# A nanobody against a TerB family tellurite resistance protein

Target, a TerB family tellurite resistance protein from Cytophagales: MKFENRDIFEQIGTLFYAIAAEQHVKPLEVAELKMLISRDWLPRNLDQTKSFVSDETHFILTTLDTLQAAETPARAAFNQFVGFYKLHPEVFTSDLTQRILDTARDITRIFRADNPLDNANLVALKALFSPENVNS

Starting nanobody, numbered sequentially along the chain: QVQLVETGGGLVQAGGSLRLSCAASGNTFDFDIDGWFRQAPGKQRELVAAITEDGNAVYADSVKGRFTISRDNTKGSVYLQMNSLKPEDTAVYYCAASNLRRRRGSGLYWGRGTQVTVSS

Predicted complex (target, then binder):
Amino acid sequence: MKFENRDIFEQIGTLFYAIAAEQHVKPLEVAELKMLISRDWLPRNLDQTKSFVSDETHFILTTLDTLQAAETPARAAFNQFVGFYKLHPEVFTSDLTQRILDTARDITRIFRADNPLDNANLVALKALFSPENVNS
Amino acid sequence: QVQLVETGGGLVQAGGSLRLSCAASGNTFDFDIDGWFRQAPGKQRELVAAITEDGNAVYADSVKGRFTISRDNTKGSVYLQMNSLKPEDTAVYYCAASNLRRRRGSGLYWGRGTQVTVSS
């Protein structure tokens, strides 16, 4: 089954919403979350220097707005992403999963005083993306 | 230490244009992401546009095709060209930037805001 980029990046946005919602992110902190995602997900120098609108980043950001307006429970959103990944791991390259982990770590660090390495969501994501889990 | 200052706001009729500028005291080449946000009375602050130091940008759907964010890396200034303004664009506009080159997850620097009022 093939998926549009929109489908994949909406699932990534669902995950970031789940992590942020578990951190009880306040309204002003939603602005910081969106800037963080824009920083991490807009194209880098290696890609090109031309001006453009990144559809992938846009899909992530609009998904945050949709799930926040719906008041989606954080655990349900997290489980939705995990379910999608388990059914379609082939659409997530190692570069993509590493980028997801980096942003997830940043979200937990910015919005909590917790140790990011001990955060339950980060532990679960790292286990999920392990090559051994992909093969099982 | 770093202060962001917005200029260019004001009163304009619907269909008109404004150009907002954001300047920082200090060294702005430390920022690798800049953005414009707006907040109307009684609403939450929303992202209007963001731009990387490389010139890559994202826009809110409500402003796409009408607004253009740009960055002058030599001056360290960030601009928002607002065309085809609508009364719905009335808000206080804030610039924001992150100090990121050496540290992921740094907080945002915010300007004090500039009022944009679009009359019908």

All structures and binding outcomes here come from computation, not from experiment.

## CDR1 and CDR2

Step 1, D34V/G55M, scored below the starting design, which remained the incumbent. Binder position 34 only grazed target M35 as either aspartate or valine, and position 55 had no lasting contact before or after. The contacts did not explain the loss.

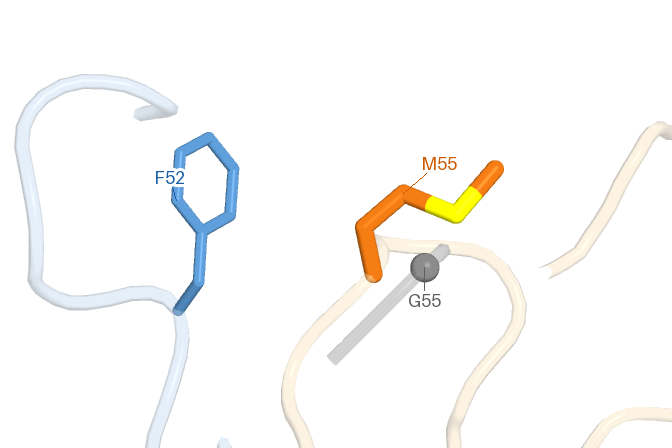
G55M near target F52, with the old side chain in gray, the new one in orange and the target in blue. The close-ups each come from a single predicted structure, whose polar contacts are dashed; the text counts only contacts that most of the models share.

Step 2, N56W/A57F/V58H/R104D, brought a large predicted loss and could not be docked with confidence. Binder N56 had hydrogen-bonded to the backbone of target P43, while V58 had rested against target L42, H58 and L61. Bulkier rings may have fitted poorly there, though no single swap could be blamed.

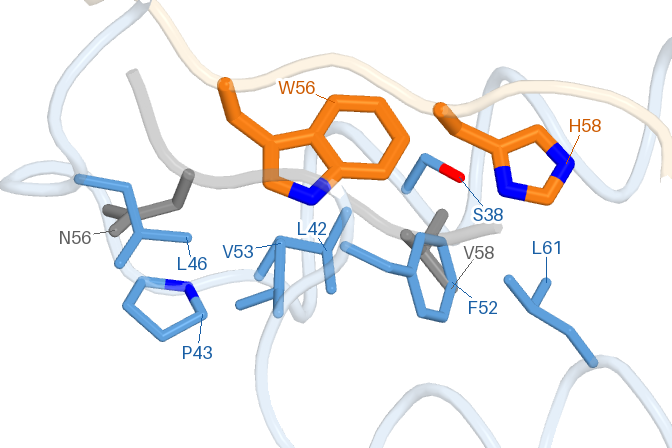
N56W and V58H with target S38, L42, P43 and L61.

In step 3, I33D/A57L was predicted to be strongly deleterious. Binder I33 had lain against target M35, S38 and R39, whereas A57 only brushed the target. The variant had no reliable binding mode, perhaps because a carboxylate is costly to bury beside methionine.

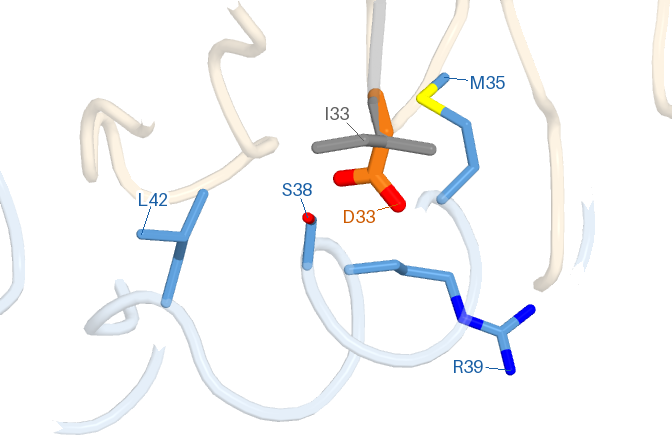
I33D laid onto the earlier pose, with target M35, S38 and R39.

## CDR3 and the CDR2 edge

Step 4, S106I/G107Y, was expected to reduce affinity sharply. Binder S106 had made no persistent contact, and G107 had only skimmed target E32. With so little to lose directly, the uncertain docking may have reflected crowding or a reshaped CDR3.

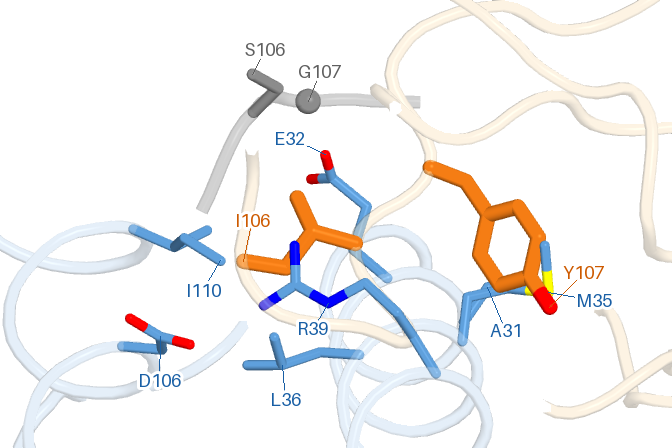
S106I and G107Y laid onto the earlier pose, near target E32, M35 and I110.

D54Y/A57V, in step 5, scored far below the incumbent. Binder D54 had sat lightly against target P43, R44 and N45; tyrosine merely grazed R44. Valine at 57 brushed more of the target, from S51 to S54, without packing firmly. Removing a negative charge near R44 was one plausible cost.

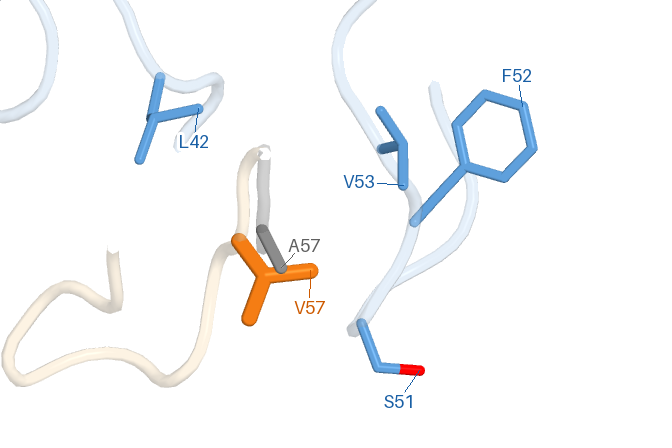
A57V with target L42, S51, F52 and V53.

Step 6 combined D32S/A57M/G105Y/G107T and was predicted to be very harmful. Binder D32 had leaned on target R39, and both glycines had been marginal, near target I110 and E32. No dependable complex emerged. Losing an acid beside arginine or restricting the CDR3 backbone could each have contributed.

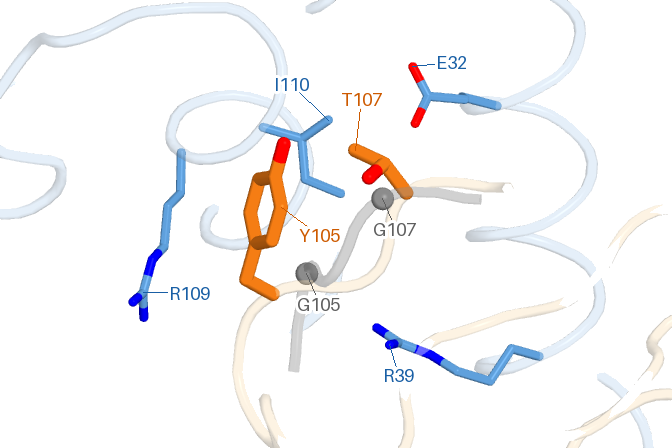
G105Y and G107T laid onto the earlier pose, with target E32, R109 and I110.

For step 7, G55D/A57T/V58K, the predicted loss was large. Of these binder positions only 58 had been well packed, against a patch including target L42 and L61. Lysine would have put a charge against those leucines, a possible reason the model found no convincing placement.

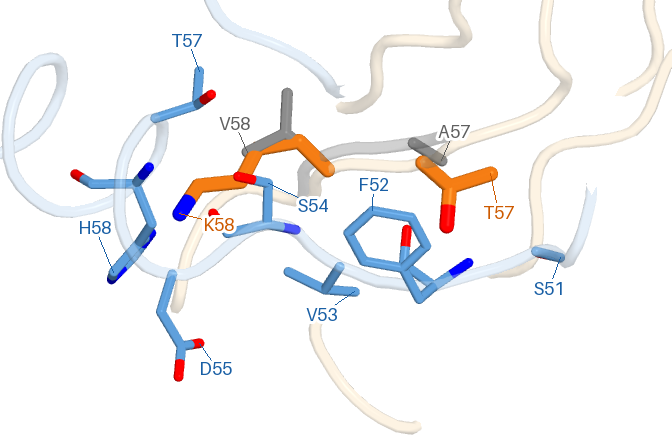
V58K and A57T laid onto the earlier pose, near target S54, T57 and H58.

Step 8, I33L/Y59F/L100K/L108Y, also scored far below the incumbent and left the docking unresolved. It altered binder I33 and L108, both on target M35, together with L100, on target R39. Lysine beside that arginine could have been repulsive, but the other swaps were confounded with it.

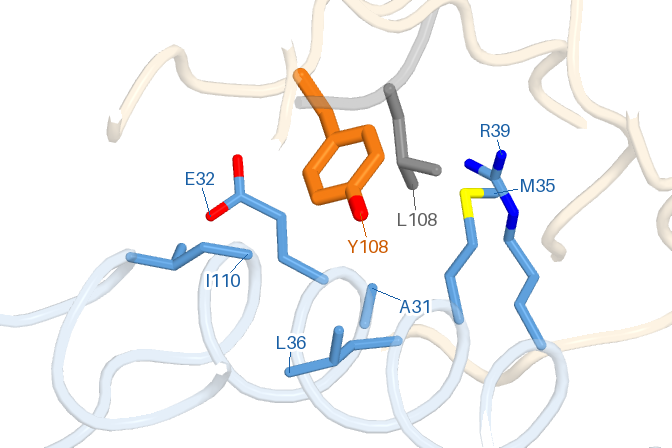
L108Y with target E32, M35 and I110.

In step 9, L100V/S106Y was expected to reduce affinity greatly, and no trustworthy pose resulted. Valine might have been too short to reproduce the packing of binder L100 on target R39. Alternatively, CDR3 might not have accommodated a ring in place of the non-contacting S106.

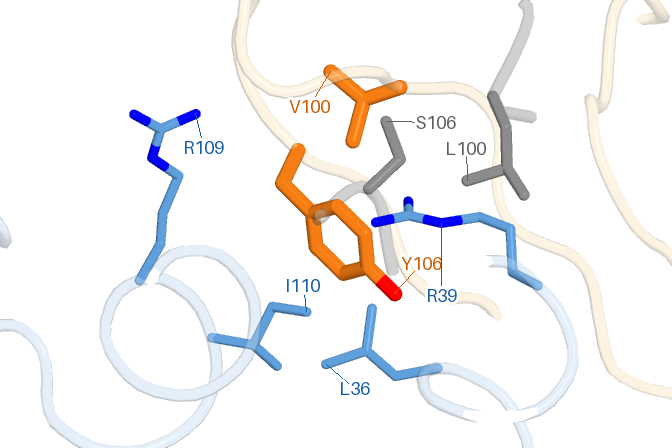
L100V and S106Y with target L36, R39, R109 and I110.

## The surface around target M35

Step 10, A57T/L108F, gave a predicted gain and became the incumbent. Binder F108 kept leucine's contacts with target E32 and M35, while position 57 stayed peripheral. Binder A96 now met target M35, and W110 packed against and hydrogen-bonded to target E32. Phenylalanine, a good partner for methionine, may have seated this face better, although neither swap was tested alone. Threonine at 57 was evidently tolerable despite step 7.

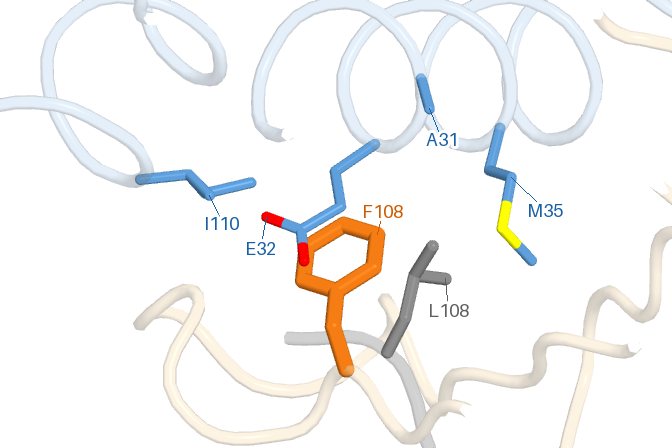
L108F with target A31, E32, M35 and I110.

Step 11, D54L/T57W/L100W, was predicted to be highly deleterious. The incumbent's D54 had formed a salt bridge with target R44, whereas leucine lost touch with the target. The tryptophans added packing, at 57 on target V53 and at 100 on target M35 and I110. Yet the hydrogen bond from binder W110 to target E32 disappeared, as did the contacts of binder A96 with M35 and V58 with target H58. The added bulk may have displaced existing interactions.

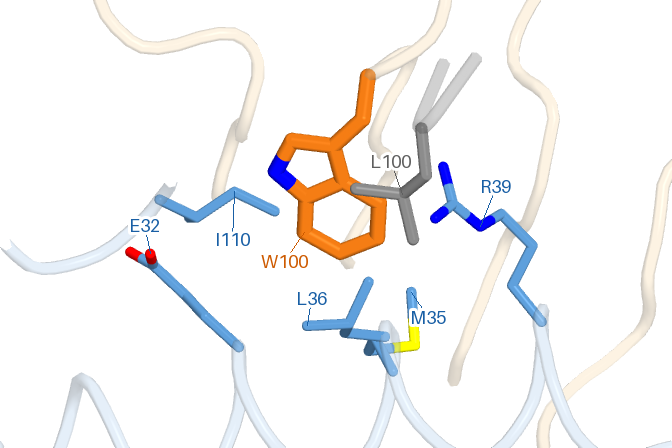
L100W with target M35, L36, R39 and I110.

I33E/D34I/G105V/F108H, in step 12, scored far below the incumbent. Binder positions 33 and 108 had both covered target M35, while 34 and 105 had hardly engaged. The variant could not be placed reliably, consistent with that methionine preferring nonpolar neighbors to glutamate and histidine.

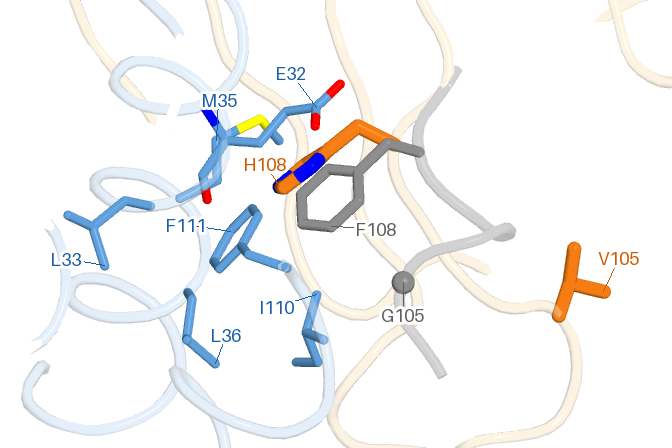
F108H and G105V laid onto the earlier pose, with target E32, M35 and I110.

Step 13, I33V/V58I/S98F, was predicted to be beneficial, and all its swaps were carried forward. Binder S98 had scarcely reached target M35; phenylalanine spread across M35, L36 and R39. Binder V33 held M35 and R39 but released S38, and I58 held target L42, T57 and H58 but released L61. Meanwhile binder L100 traded target L36 for D106, and F108 reached target F111. Filling the space at 98 was a plausible explanation, though not an isolated one.

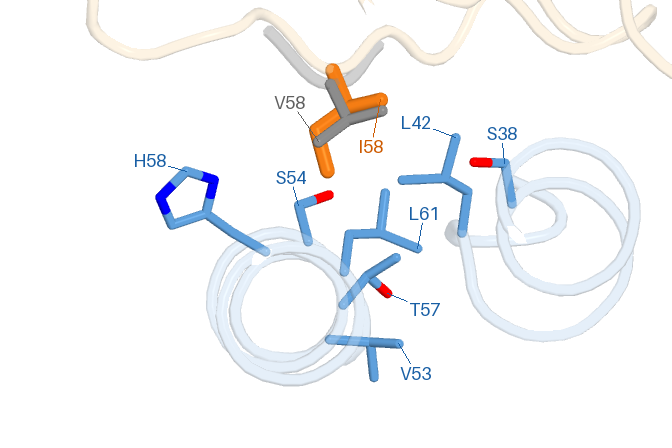
V58I with target L42, T57, H58 and L61.

## Around target S38, R39 and R44

Step 14, A50N/D54E/N56G/G107S, was expected to enhance affinity and replaced the incumbent. Binder N50 hydrogen-bonded to target S38, which alanine had only grazed. Binder D54 had been loosely engaged in the preceding model; the longer E54 made a salt bridge with target R44 and a backbone-to-backbone hydrogen bond with N45. Glycine at 56 gave up the bond to target P43, perhaps letting CDR2 settle differently. Binder S107 packed on target I110, and I58 regained target L61. The credit belonged to the set.

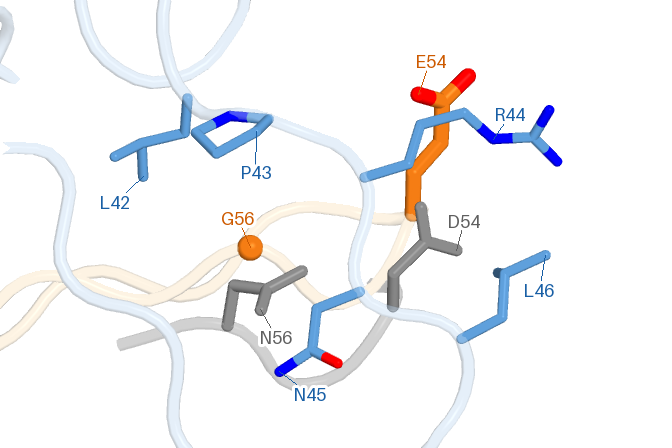
N56G and D54E with target L42, P43, R44 and N45.

Step 15, D32E/V33D/L100E, produced a large predicted loss. Binder E100 formed salt bridges with target R39 and R109, but gave up leucine's packing, including that on I110. Binder E32 lost aspartate's salt bridge to R39, and both D33 and F98 let go of target M35. The backbone bond from binder E54 to target N45 also vanished. New charge pairs apparently could not repay the lost contacts.

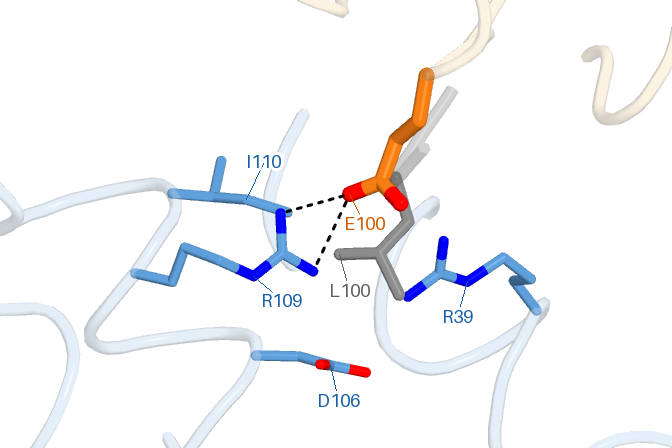
L100E with target R39, D106, R109 and I110.

In step 16, I58L/F98D/R101Q scored far below the incumbent. Binder L58 reproduced isoleucine's contacts, and position 101 remained unengaged. Aspartate at 98, however, abandoned target M35, L36 and R39, while binder S107 and F108 lost target I110 and F111, respectively. Removing the ring was the likeliest cause.

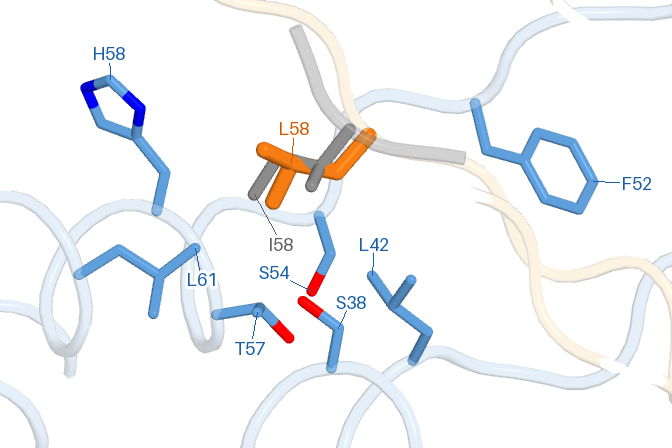
I58L with target L42, T57, H58 and L61.

Step 17, T28I/D34S/N50A/F98L, was predicted to be harmful. Binder positions 28 and 34 stayed off the target, and L98 retained phenylalanine's partners. Alanine at 50 lost the hydrogen bond to target S38. Binder D32 also parted from target R39, and L47 from K34, while binder R45 picked up target L28. The missing polar bonds may have accounted for the loss.

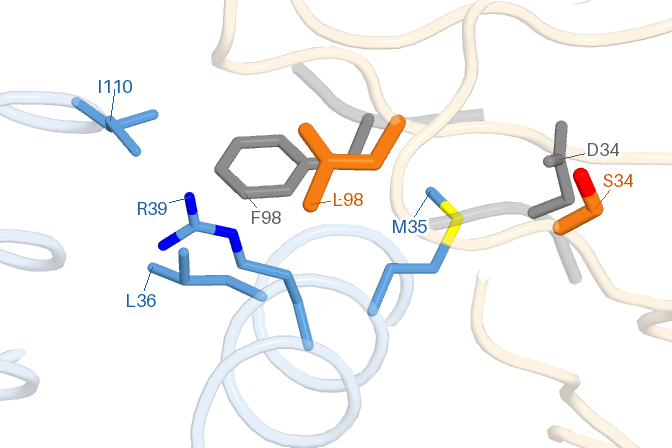
F98L and D34S with target M35, L36, R39 and I110.

Step 18, N50K/T57F, was expected to reduce affinity severely, and its binding mode was uncertain. Lysine replaced the binder's hydrogen-bond partner for target S38 with a long cation, near target K34 and R39. Phenylalanine added bulk where threonine had only brushed target L42 and F52. Either could have been disruptive.

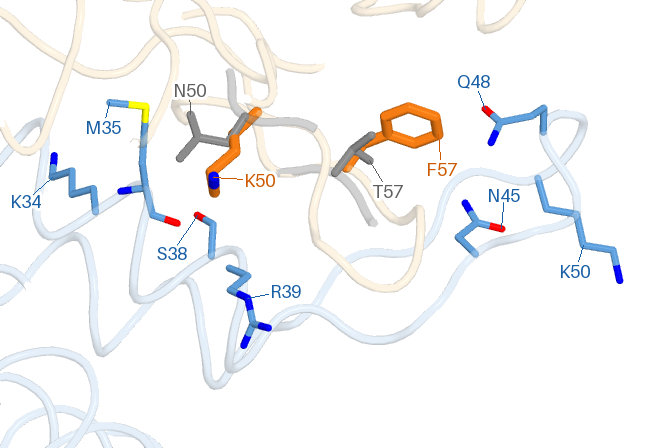
N50K and T57F laid onto the earlier pose, with target K34, S38, R39 and N45.

## The interface as a whole

The best design, from step 14, scored far above the start and had a confidently predicted interface. It carried I33V/A50N/D54E/N56G/A57T/V58I/S98F/G107S/L108F.

Its sequence: QVQLVETGGGLVQAGGSLRLSCAASGNTFDFDVDGWFRQAPGKQRELVANITEEGGTIYADSVKGRFTISRDNTKGSVYLQMNSLKPEDTAVYYCAAFNLRRRRGSSFYWGRGTQVTVSS

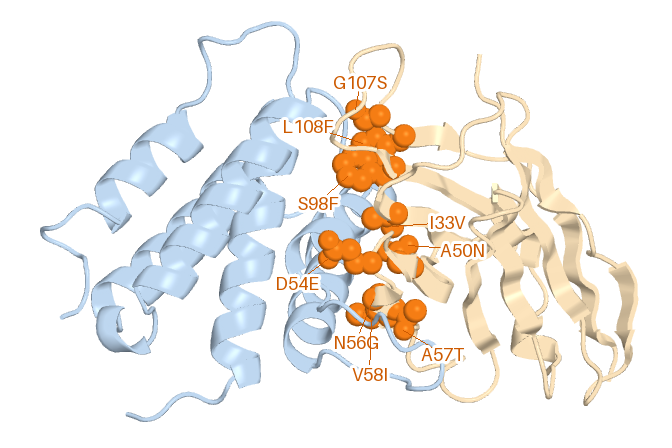
The final complex, with the target in pale blue, the binder in pale orange and changed side chains as orange spheres.

The predictions favored nonpolar cover for target M35, supplied by binder V33, F37, A96, F98, F108 and W110, with W110 also hydrogen-bonding to target E32. They favored leucine at binder 100, spanning target R39 to I110, and a branched aliphatic residue at 58 against target L42 and L61.

Around that core, the preferred polar side chains were aspartate at binder 32 for target R39, asparagine at 50 for target S38, and an acid at 54 for target R44, glutamate in the best design. Small residues sufficed at binder 56, 57 and 107.

The predictions disfavored variants with charges at binder 33, 58, 98 or 100, hydrophobic replacements at 54, or bulky residues at 57 and 105 to 107. Every swap was tested in combination, so these preferences were inferences. Still, they pointed to keeping the packing around target M35 and the established polar bonds intact, since variants that traded them for new contacts were predicted to bind more weakly.